Substitutions in an antibody Fv against bacteriohemerythrin

Target, an archaeal bacteriohemerythrin: MSVRIVEIDEQHKGWLELVNYLYHSMRDGRSQEALALALKEMVDYSNNHFATEERLMKKYHYPHLELHRNEHESFRAKVRGYVENYNKENMVLAMDVVQFMSTWILNHIRTVDKGYSNYLIDKGIIRR

Starting Fv, with heavy chain (HC) and light chain (LC) each numbered sequentially: VH: EVQLVESGPGLVKPSETLSLTCTVSRFSVSDYGWTWIRQPPGKGLEWIGGISRDGDTLYSSWAKSRVTISVDTSKNQFSLKLSSVTAADTAVYYCARDGDYYDLFGDAIDLWGQGTLVTVSS VL: DIQMTQSPSSLSASVGDRVTITCQSIKSVSLKLLGWYQQKPGKAPKLLIYEASRLQSGVPSRFSGSGSGTDFTLTISSLQPEDFATYYCAGYFIFERTATFGQGTKVEIK

Predicted structure:
């Protein structure tokens, strides 16, 4: 699942660690405590990760930076929905959050690899 | 009953590679994450890095350029290689098990070897 | 690397005393992933507390942990003779993909 950019690859691994934390806490019967901690960490982690990606894309003049920012904002909107429902004591299922986080990051890694990483290869900035 | 045993040379010359092996008993090395920690004489504990069940490695920032951690499932062992050593690398080296099911290192290191002193000297 | 600072660096106490050790991090520790370890001279460390407040199996209930974010505390409610040792915190930082030990706190007999 590498996009051949060490800093981004490490942050994708940390994202998966967060997903694993929530998944296994749910199976241990701790899903509501873990959900609160995971939602908080999702907001903080994703903002930091997206800032890293956007900083690198801007640094190397990636032509599709704004399309990537739109994908990041779509993620933020979904997370805000989970947080709002959680804070209003509406039902938020931990498995729905796990499924969302898992599916989103896998598609995101492919998008970064096909778009940004290939752009950097074509520019001779990173190796294949 | 000793379940993790560090082994390797106790003396390493400057600029050479420090190589240690941890032999695991009573557990499969493939069922857990594993870490290396060191302690210079008279000083505190220093996390070096670890390896997850899936073979994913993590290293402290000072270790990234010099350290390799690997697993040998056929021998039920995991290992540390630290290149280009200096006197500052003199320490007791511990191998340890990460008991955290989530592959989250540092907060749940629940099984430790006895430690082995490695001295870096001419 | 991320600095974790323990306070105090050393202390003297009598059997029966309540002992409090703090661990402070410059960055927030992820998901309360902070452990406390005990080390006696010539021995390997031993895990006491994980996930900031969860007691490891076989550890006496006089040990407790609390805190979140940047500030964590280990408490020994009534110090026993076998508790004279050096104590370390260690935190995991998901974004940085790294762990760090505090510098240690030596608890000595008064």

All structures and binding outcomes here are computed predictions, and none has been checked by experiment.

Candidate 1. LC S30P was made in the starting design, the first template. This CDR-L1 serine had formed a hydrogen bond with target E41. In terms of binding the target, the substitution was predicted to leave the Fv far inferior to the template. No reliable bound structure emerged. Proline has neither a hydroxyl nor a backbone NH and restricts the backbone, so it may have both removed the bond and bent the loop.

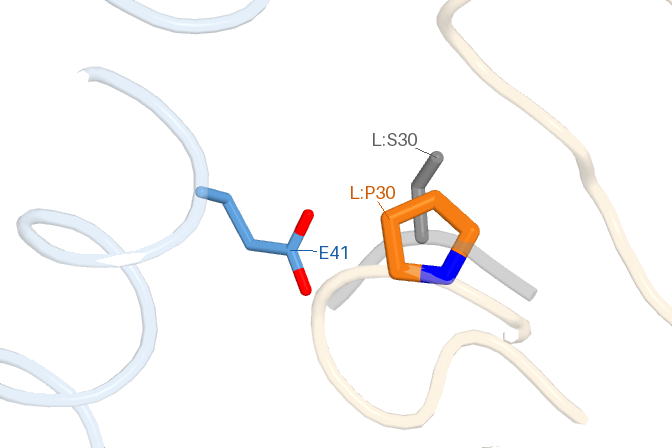
LC S30P beside target E41, with the old side chain in gray, the new one in orange and the target in blue. These views use one predicted model apiece and draw its polar contacts as dashes; only those that persist from model to model count as bonds in the text.

Candidate 2. HC D107L replaced a CDR-H3 aspartate that had no consistent contact with the target. Modelled in complex, the variant appeared to be a stronger binder, and it became the template. The leucine made no consistent contact either, but the interface shifted elsewhere. HC L104 gained contact with target Y21, LC I94 reached target E17, and LC L31 formed a backbone hydrogen bond with target E41. Meanwhile LC S30 lost its bond to target E41, LC I94 left target Y45, and LC F95 left target Q11. The benefit was presumably indirect, perhaps from a resettled loop or from removing a negative charge near a rather acidic surface.

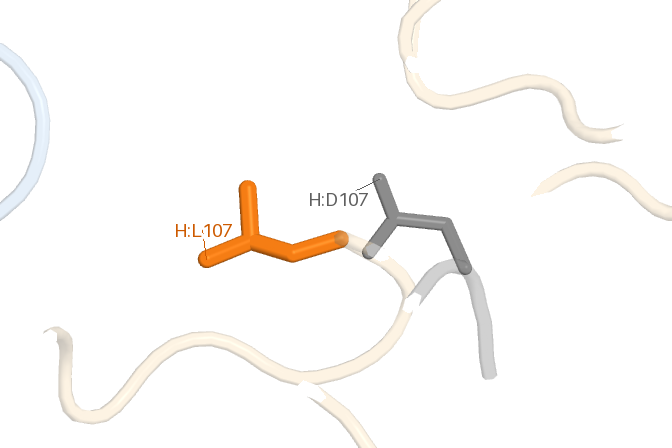
HC D107L, with no target residue near enough to be drawn.

Candidate 3. LC R97H changed a CDR-L3 arginine that lay against target E10 and K13 and formed salt bridges with target E10 and E17, despite the nearby positive charge of K13. In the prediction, this mutant looked like a large step backward. It could not be placed on the target with confidence. Histidine is shorter and mostly uncharged at neutral pH, so it probably could not span the glutamates as arginine had.

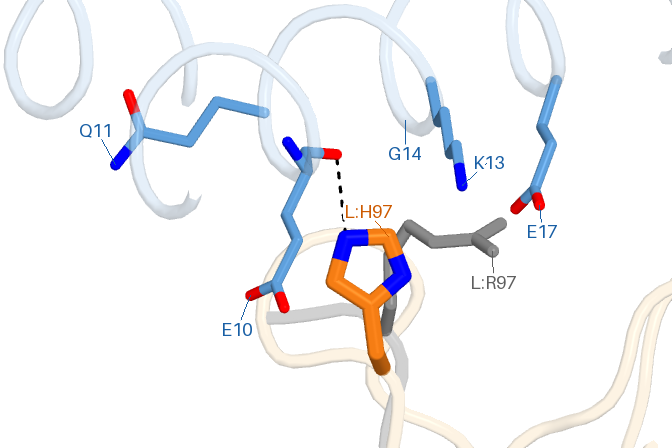
LC R97H among target E10, Q11, K13, G14 and E17.

Candidate 4. LC S28G/S30R altered two CDR-L1 serines. In the template, LC S28 was hydrogen-bonded to target K40, and LC S30 only grazed target E41. For this binder, the pair was predicted to hinder binding severely. No dependable complex was obtained, although an arginine near a glutamate might seem a natural match. Glycine may have cost a hydrogen bond and loosened the loop, or arginine may have been too bulky; the two effects could not be separated.

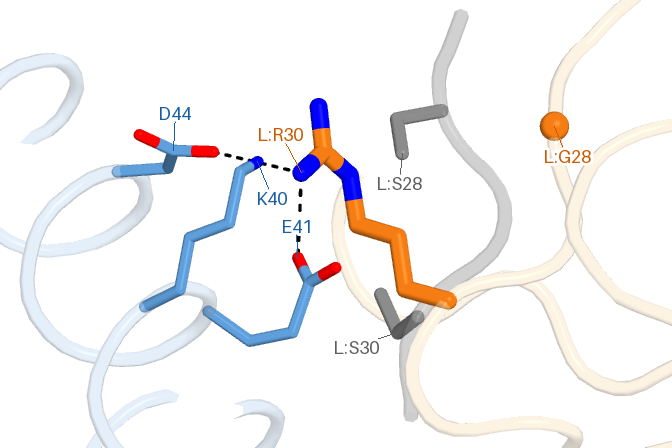
LC S28G/S30R near target K40, E41 and D44.

Candidate 5. LC S30L/F95S combined substitutions in CDR-L1 and CDR-L3. The serine had only a marginal contact with target E41, while the phenylalanine rested against target G14, W15, E41 and Y45. The computed binding of this candidate was far inferior to that of the template. Its position on the target was left uncertain. Losing a large ring from a partly aromatic patch was a plausible cause, though the leucine could also have contributed.

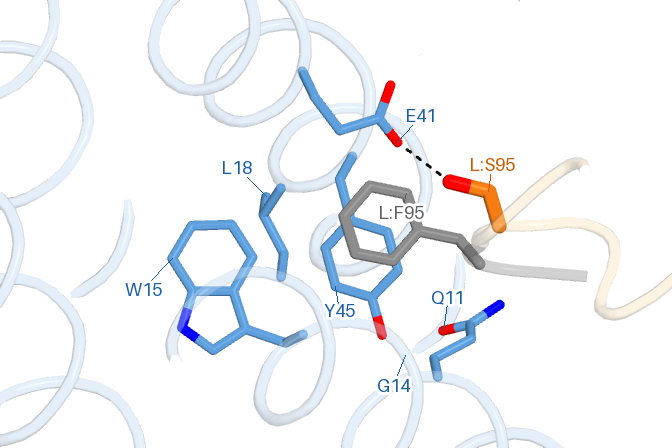
The LC F95S substitution with target G14, W15, E41, Y45 and their neighbours.

Candidate 6. LC S30T/F95T put threonine at the same two positions, replacing the serine at the edge of target E41 and the ring against target G14, W15, E41 and Y45. The modelled variant was seemingly a much weaker binder. Again there was no trustworthy complex to inspect. Serine to threonine is the milder change, whereas threonine offers little of the flat nonpolar surface of phenylalanine, so suspicion fell mainly on LC position 95.

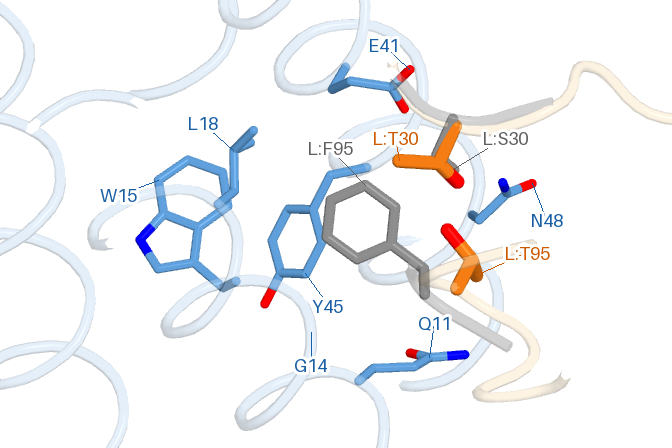
LC S30T/F95T laid onto the template's pose, near target W15, L18, E41 and Y45.

Candidate 7. LC F95S was made alone, removing the ring that contacted target G14, W15, E41 and Y45 while keeping LC S30. On the computed evidence, the mutant looked like a major setback. It gave no credible binding mode, probably because a small polar side chain left the patch uncovered. This substitution was therefore enough to account for candidate 5, and the effect of LC S30L or S30T alone remained unknown.

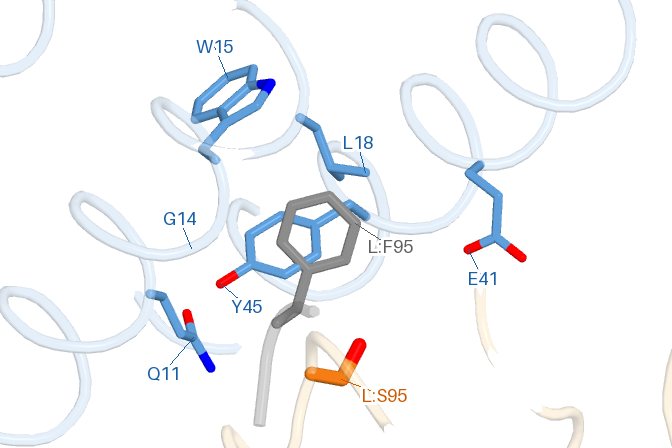
LC F95S facing target Q11, G14, W15, L18, E41 and Y45.

Candidate 8. LC L31F enlarged a CDR-L1 leucine that nestled among target L18, Y21, L37 and E41, with its backbone hydrogen-bonded to E41. The substitution was expected to hinder binding greatly. The prediction did not settle on a convincing complex. Both side chains are hydrophobic, so shape was the likelier problem: a rigid ring may not have fitted a space that suited the smaller, branched leucine.

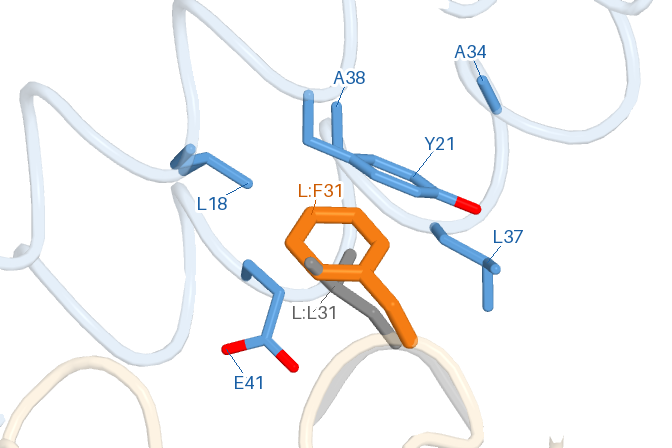
LC L31F surrounded by target L18, Y21, A34, L37, A38 and E41.

Candidate 9. LC Y92R replaced a CDR-L3 tyrosine that had been hydrogen-bonded to target E17. In predicted binding, the substitution made the Fv superior to the template, and it was carried forward. The arginine formed a salt bridge with the same glutamate, and this addition of charge attraction probably explained the gain. Elsewhere, LC L31 reached target A38, and LC F95 moved off target G14 and onto Q11 and N48. LC I94 lost contact with target E17, and LC R54 lost a salt bridge with target E33.

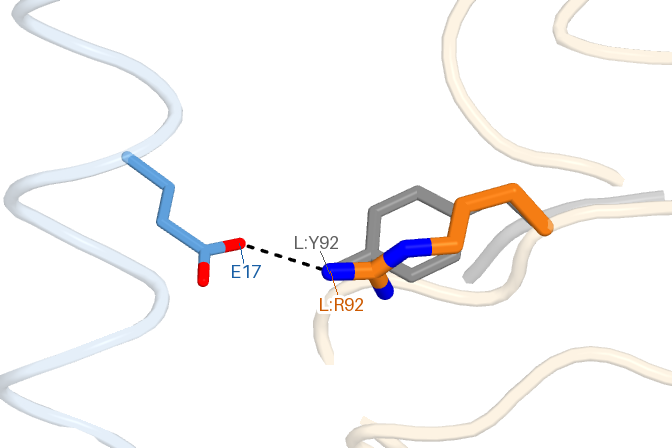
LC Y92R next to target E17.

Candidate 10. LC R97H was tried again, now in the template containing LC R92. LC R97 still lay against target E10 and K13 and formed salt bridges with E10 and E17. Modelled with the target, the variant appeared to be a far weaker binder. As before, no reliable placement was found. A second arginine at target E17 apparently could not stand in for LC R97, perhaps because it did not also engage target E10.

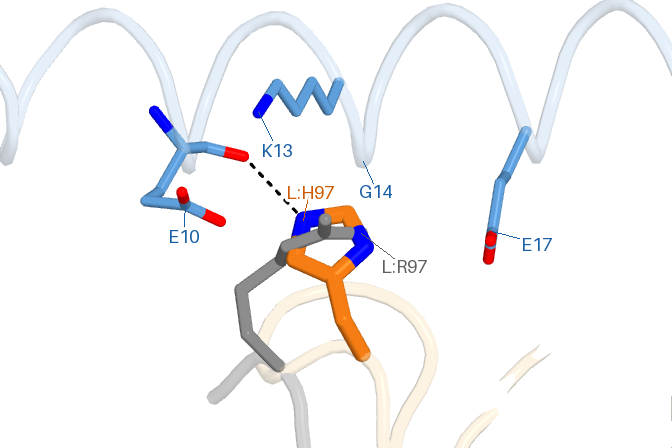
LC R97H with target E10, K13, G14 and E17.

Candidate 11. LC F95D put an acid in place of the ring, which in this template sat against target Q11, Y45, N48 and H49. The mutant looked like a big step backward in the modelling. Its bound arrangement could not be established. Like serine and threonine, aspartate would leave much of the ring's space empty, and its charge would probably be costly to bury.

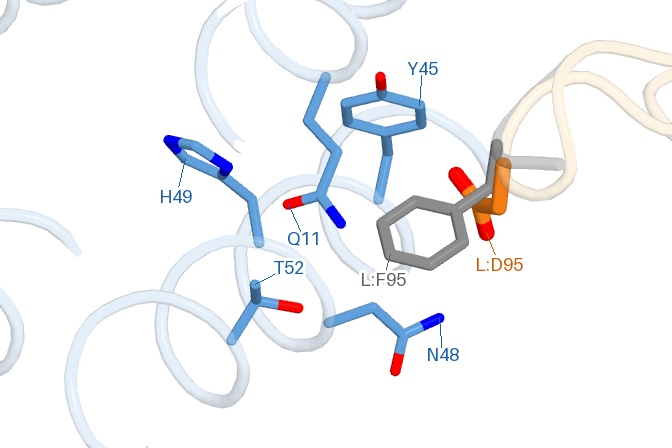
LC F95D laid onto the template's pose, beside target Q11, Y45, N48, H49 and T52.

Candidate 12. LC E51R/R97I changed two charged residues. LC E51, in CDR-L2, had formed a salt bridge with target R30, and LC R97 had bridged target E10 and E17 while touching K13. Together the substitutions were predicted to hinder binding badly. No well-defined complex resulted. The first would set a positive charge against target R30, and the second would leave the glutamates without that arginine partner. The histidine variants suggested that losing LC R97 could suffice, so the cost of LC E51R was unresolved.

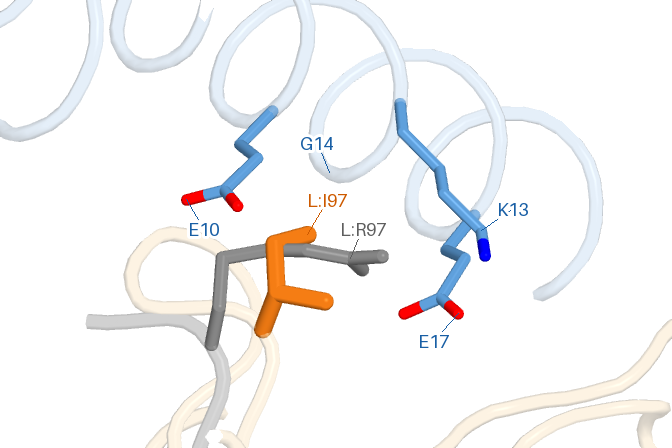
The LC R97I substitution near target E10, K13, G14 and E17.

Candidate 13. LC V29D/F95W replaced a CDR-L1 valine that just brushed target E41 and the phenylalanine lying against target Q11, Y45, N48 and H49. Predicted binding was far inferior to the template's. The Fv again had no convincing position on the target. Tryptophan kept an aromatic ring but may have been too large, while aspartate may have been repelled by target E41 or disturbed its own loop. Either could have been responsible.

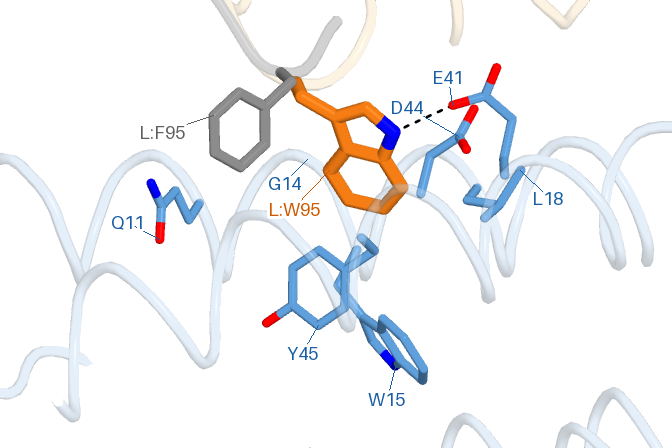
The LC F95W substitution among target Q11, W15, L18, E41 and Y45.

Candidate 14. HC Y102F removed the hydroxyl from a CDR-H3 tyrosine that contacted target Y21, H24 and D28 and was hydrogen-bonded to D28. The modelled variant was seemingly no different as a binder, and the template was kept. The phenylalanine stayed against target Y21 and H24 and touched R30, but no longer engaged D28. This suggested that the ring mattered more than the hydrogen bond.

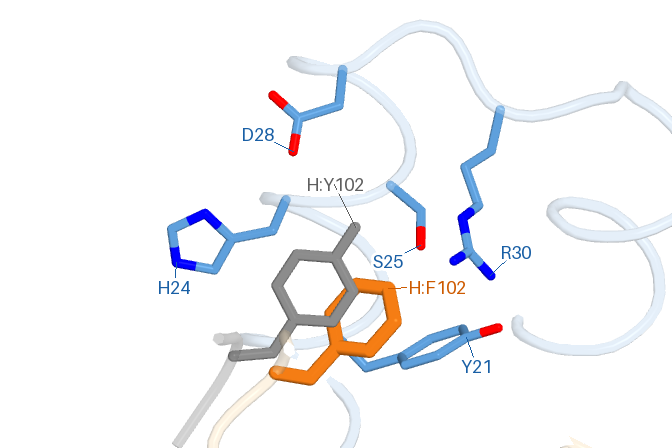
HC Y102F alongside target Y21, H24, S25, D28 and R30.

Candidate 15. HC Y101K/LC R54Q changed a CDR-H3 tyrosine with no consistent target contact and a CDR-L2 arginine that sat close to the like charge of target R30. In the prediction, the double mutant looked like an improvement, and it became the template. The lysine formed a salt bridge with target D28, while the glutamine made no lasting contact. The new charge pair, the relief of repulsion, or both could have helped, since neither substitution was tried alone.

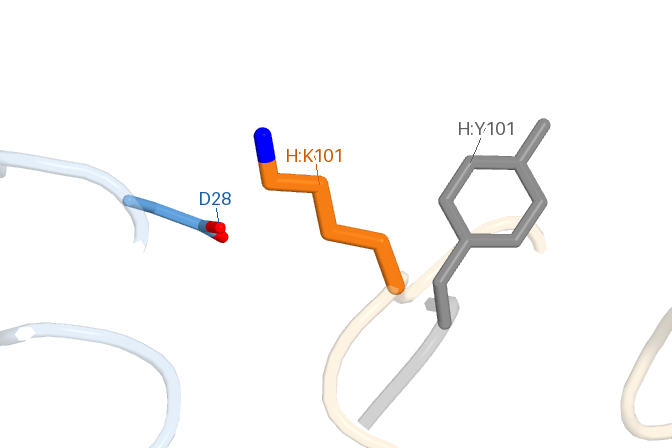
The HC Y101K substitution beside target D28.

Candidate 15 was the best design overall, carrying HC Y101K/D107L and LC R54Q/Y92R. It was predicted to bind far better than the starting Fv, with a confidently modelled interface.

Final Fv: VH: EVQLVESGPGLVKPSETLSLTCTVSRFSVSDYGWTWIRQPPGKGLEWIGGISRDGDTLYSSWAKSRVTISVDTSKNQFSLKLSSVTAADTAVYYCARDGDKYDLFGLAIDLWGQGTLVTVSS VL: DIQMTQSPSSLSASVGDRVTITCQSIKSVSLKLLGWYQQKPGKAPKLLIYEASQLQSGVPSRFSGSGSGTDFTLTISSLQPEDFATYYCAGRFIFERTATFGQGTKVEIK

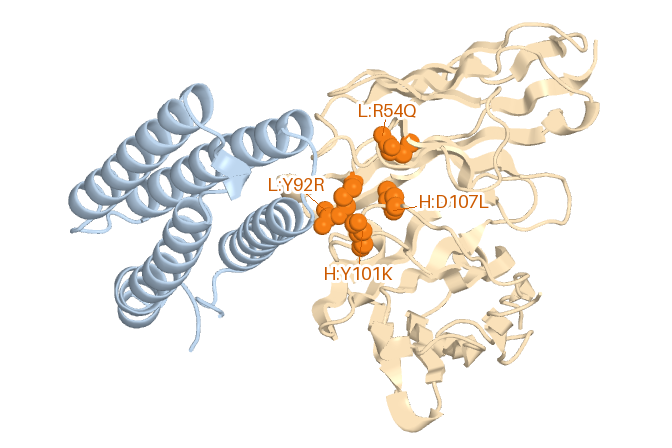
The final complex, with the target in pale blue, the Fv in pale orange and the substituted side chains as orange spheres.

The predictions favored an Fv that paired well-fitted hydrophobic side chains with complementary charges on this largely helical surface. They favored phenylalanine at LC 95, against target Q11, Y45, N48 and H49, and leucine at LC 31, against target L18, Y21, A38 and E41. Either tyrosine or phenylalanine served at HC 102, over target Y21 and H24. HC L104, LC K32 and LC I94 added further contact but were never varied.

Among the charges, the predictions favored arginine at LC 97 for target E10 and E17, and arginine at LC 92 for target E17. The best design also had an acid at LC 51 facing target R30, and lysine at HC 101 facing target D28 together with a neutral LC 54, although these were not assessed individually. Leucine was preferred to aspartate at HC 107, even without direct contact.

The changes to avoid, on these predictions, were small or polar residues at LC 95, a bulkier ring at LC 31, loss of the arginine at LC 97, and proline at LC 30. The other substitutions at LC 28 to 30, and tryptophan at LC 95, appeared only in unfavorable pairs and remained suspect rather than individually ruled out.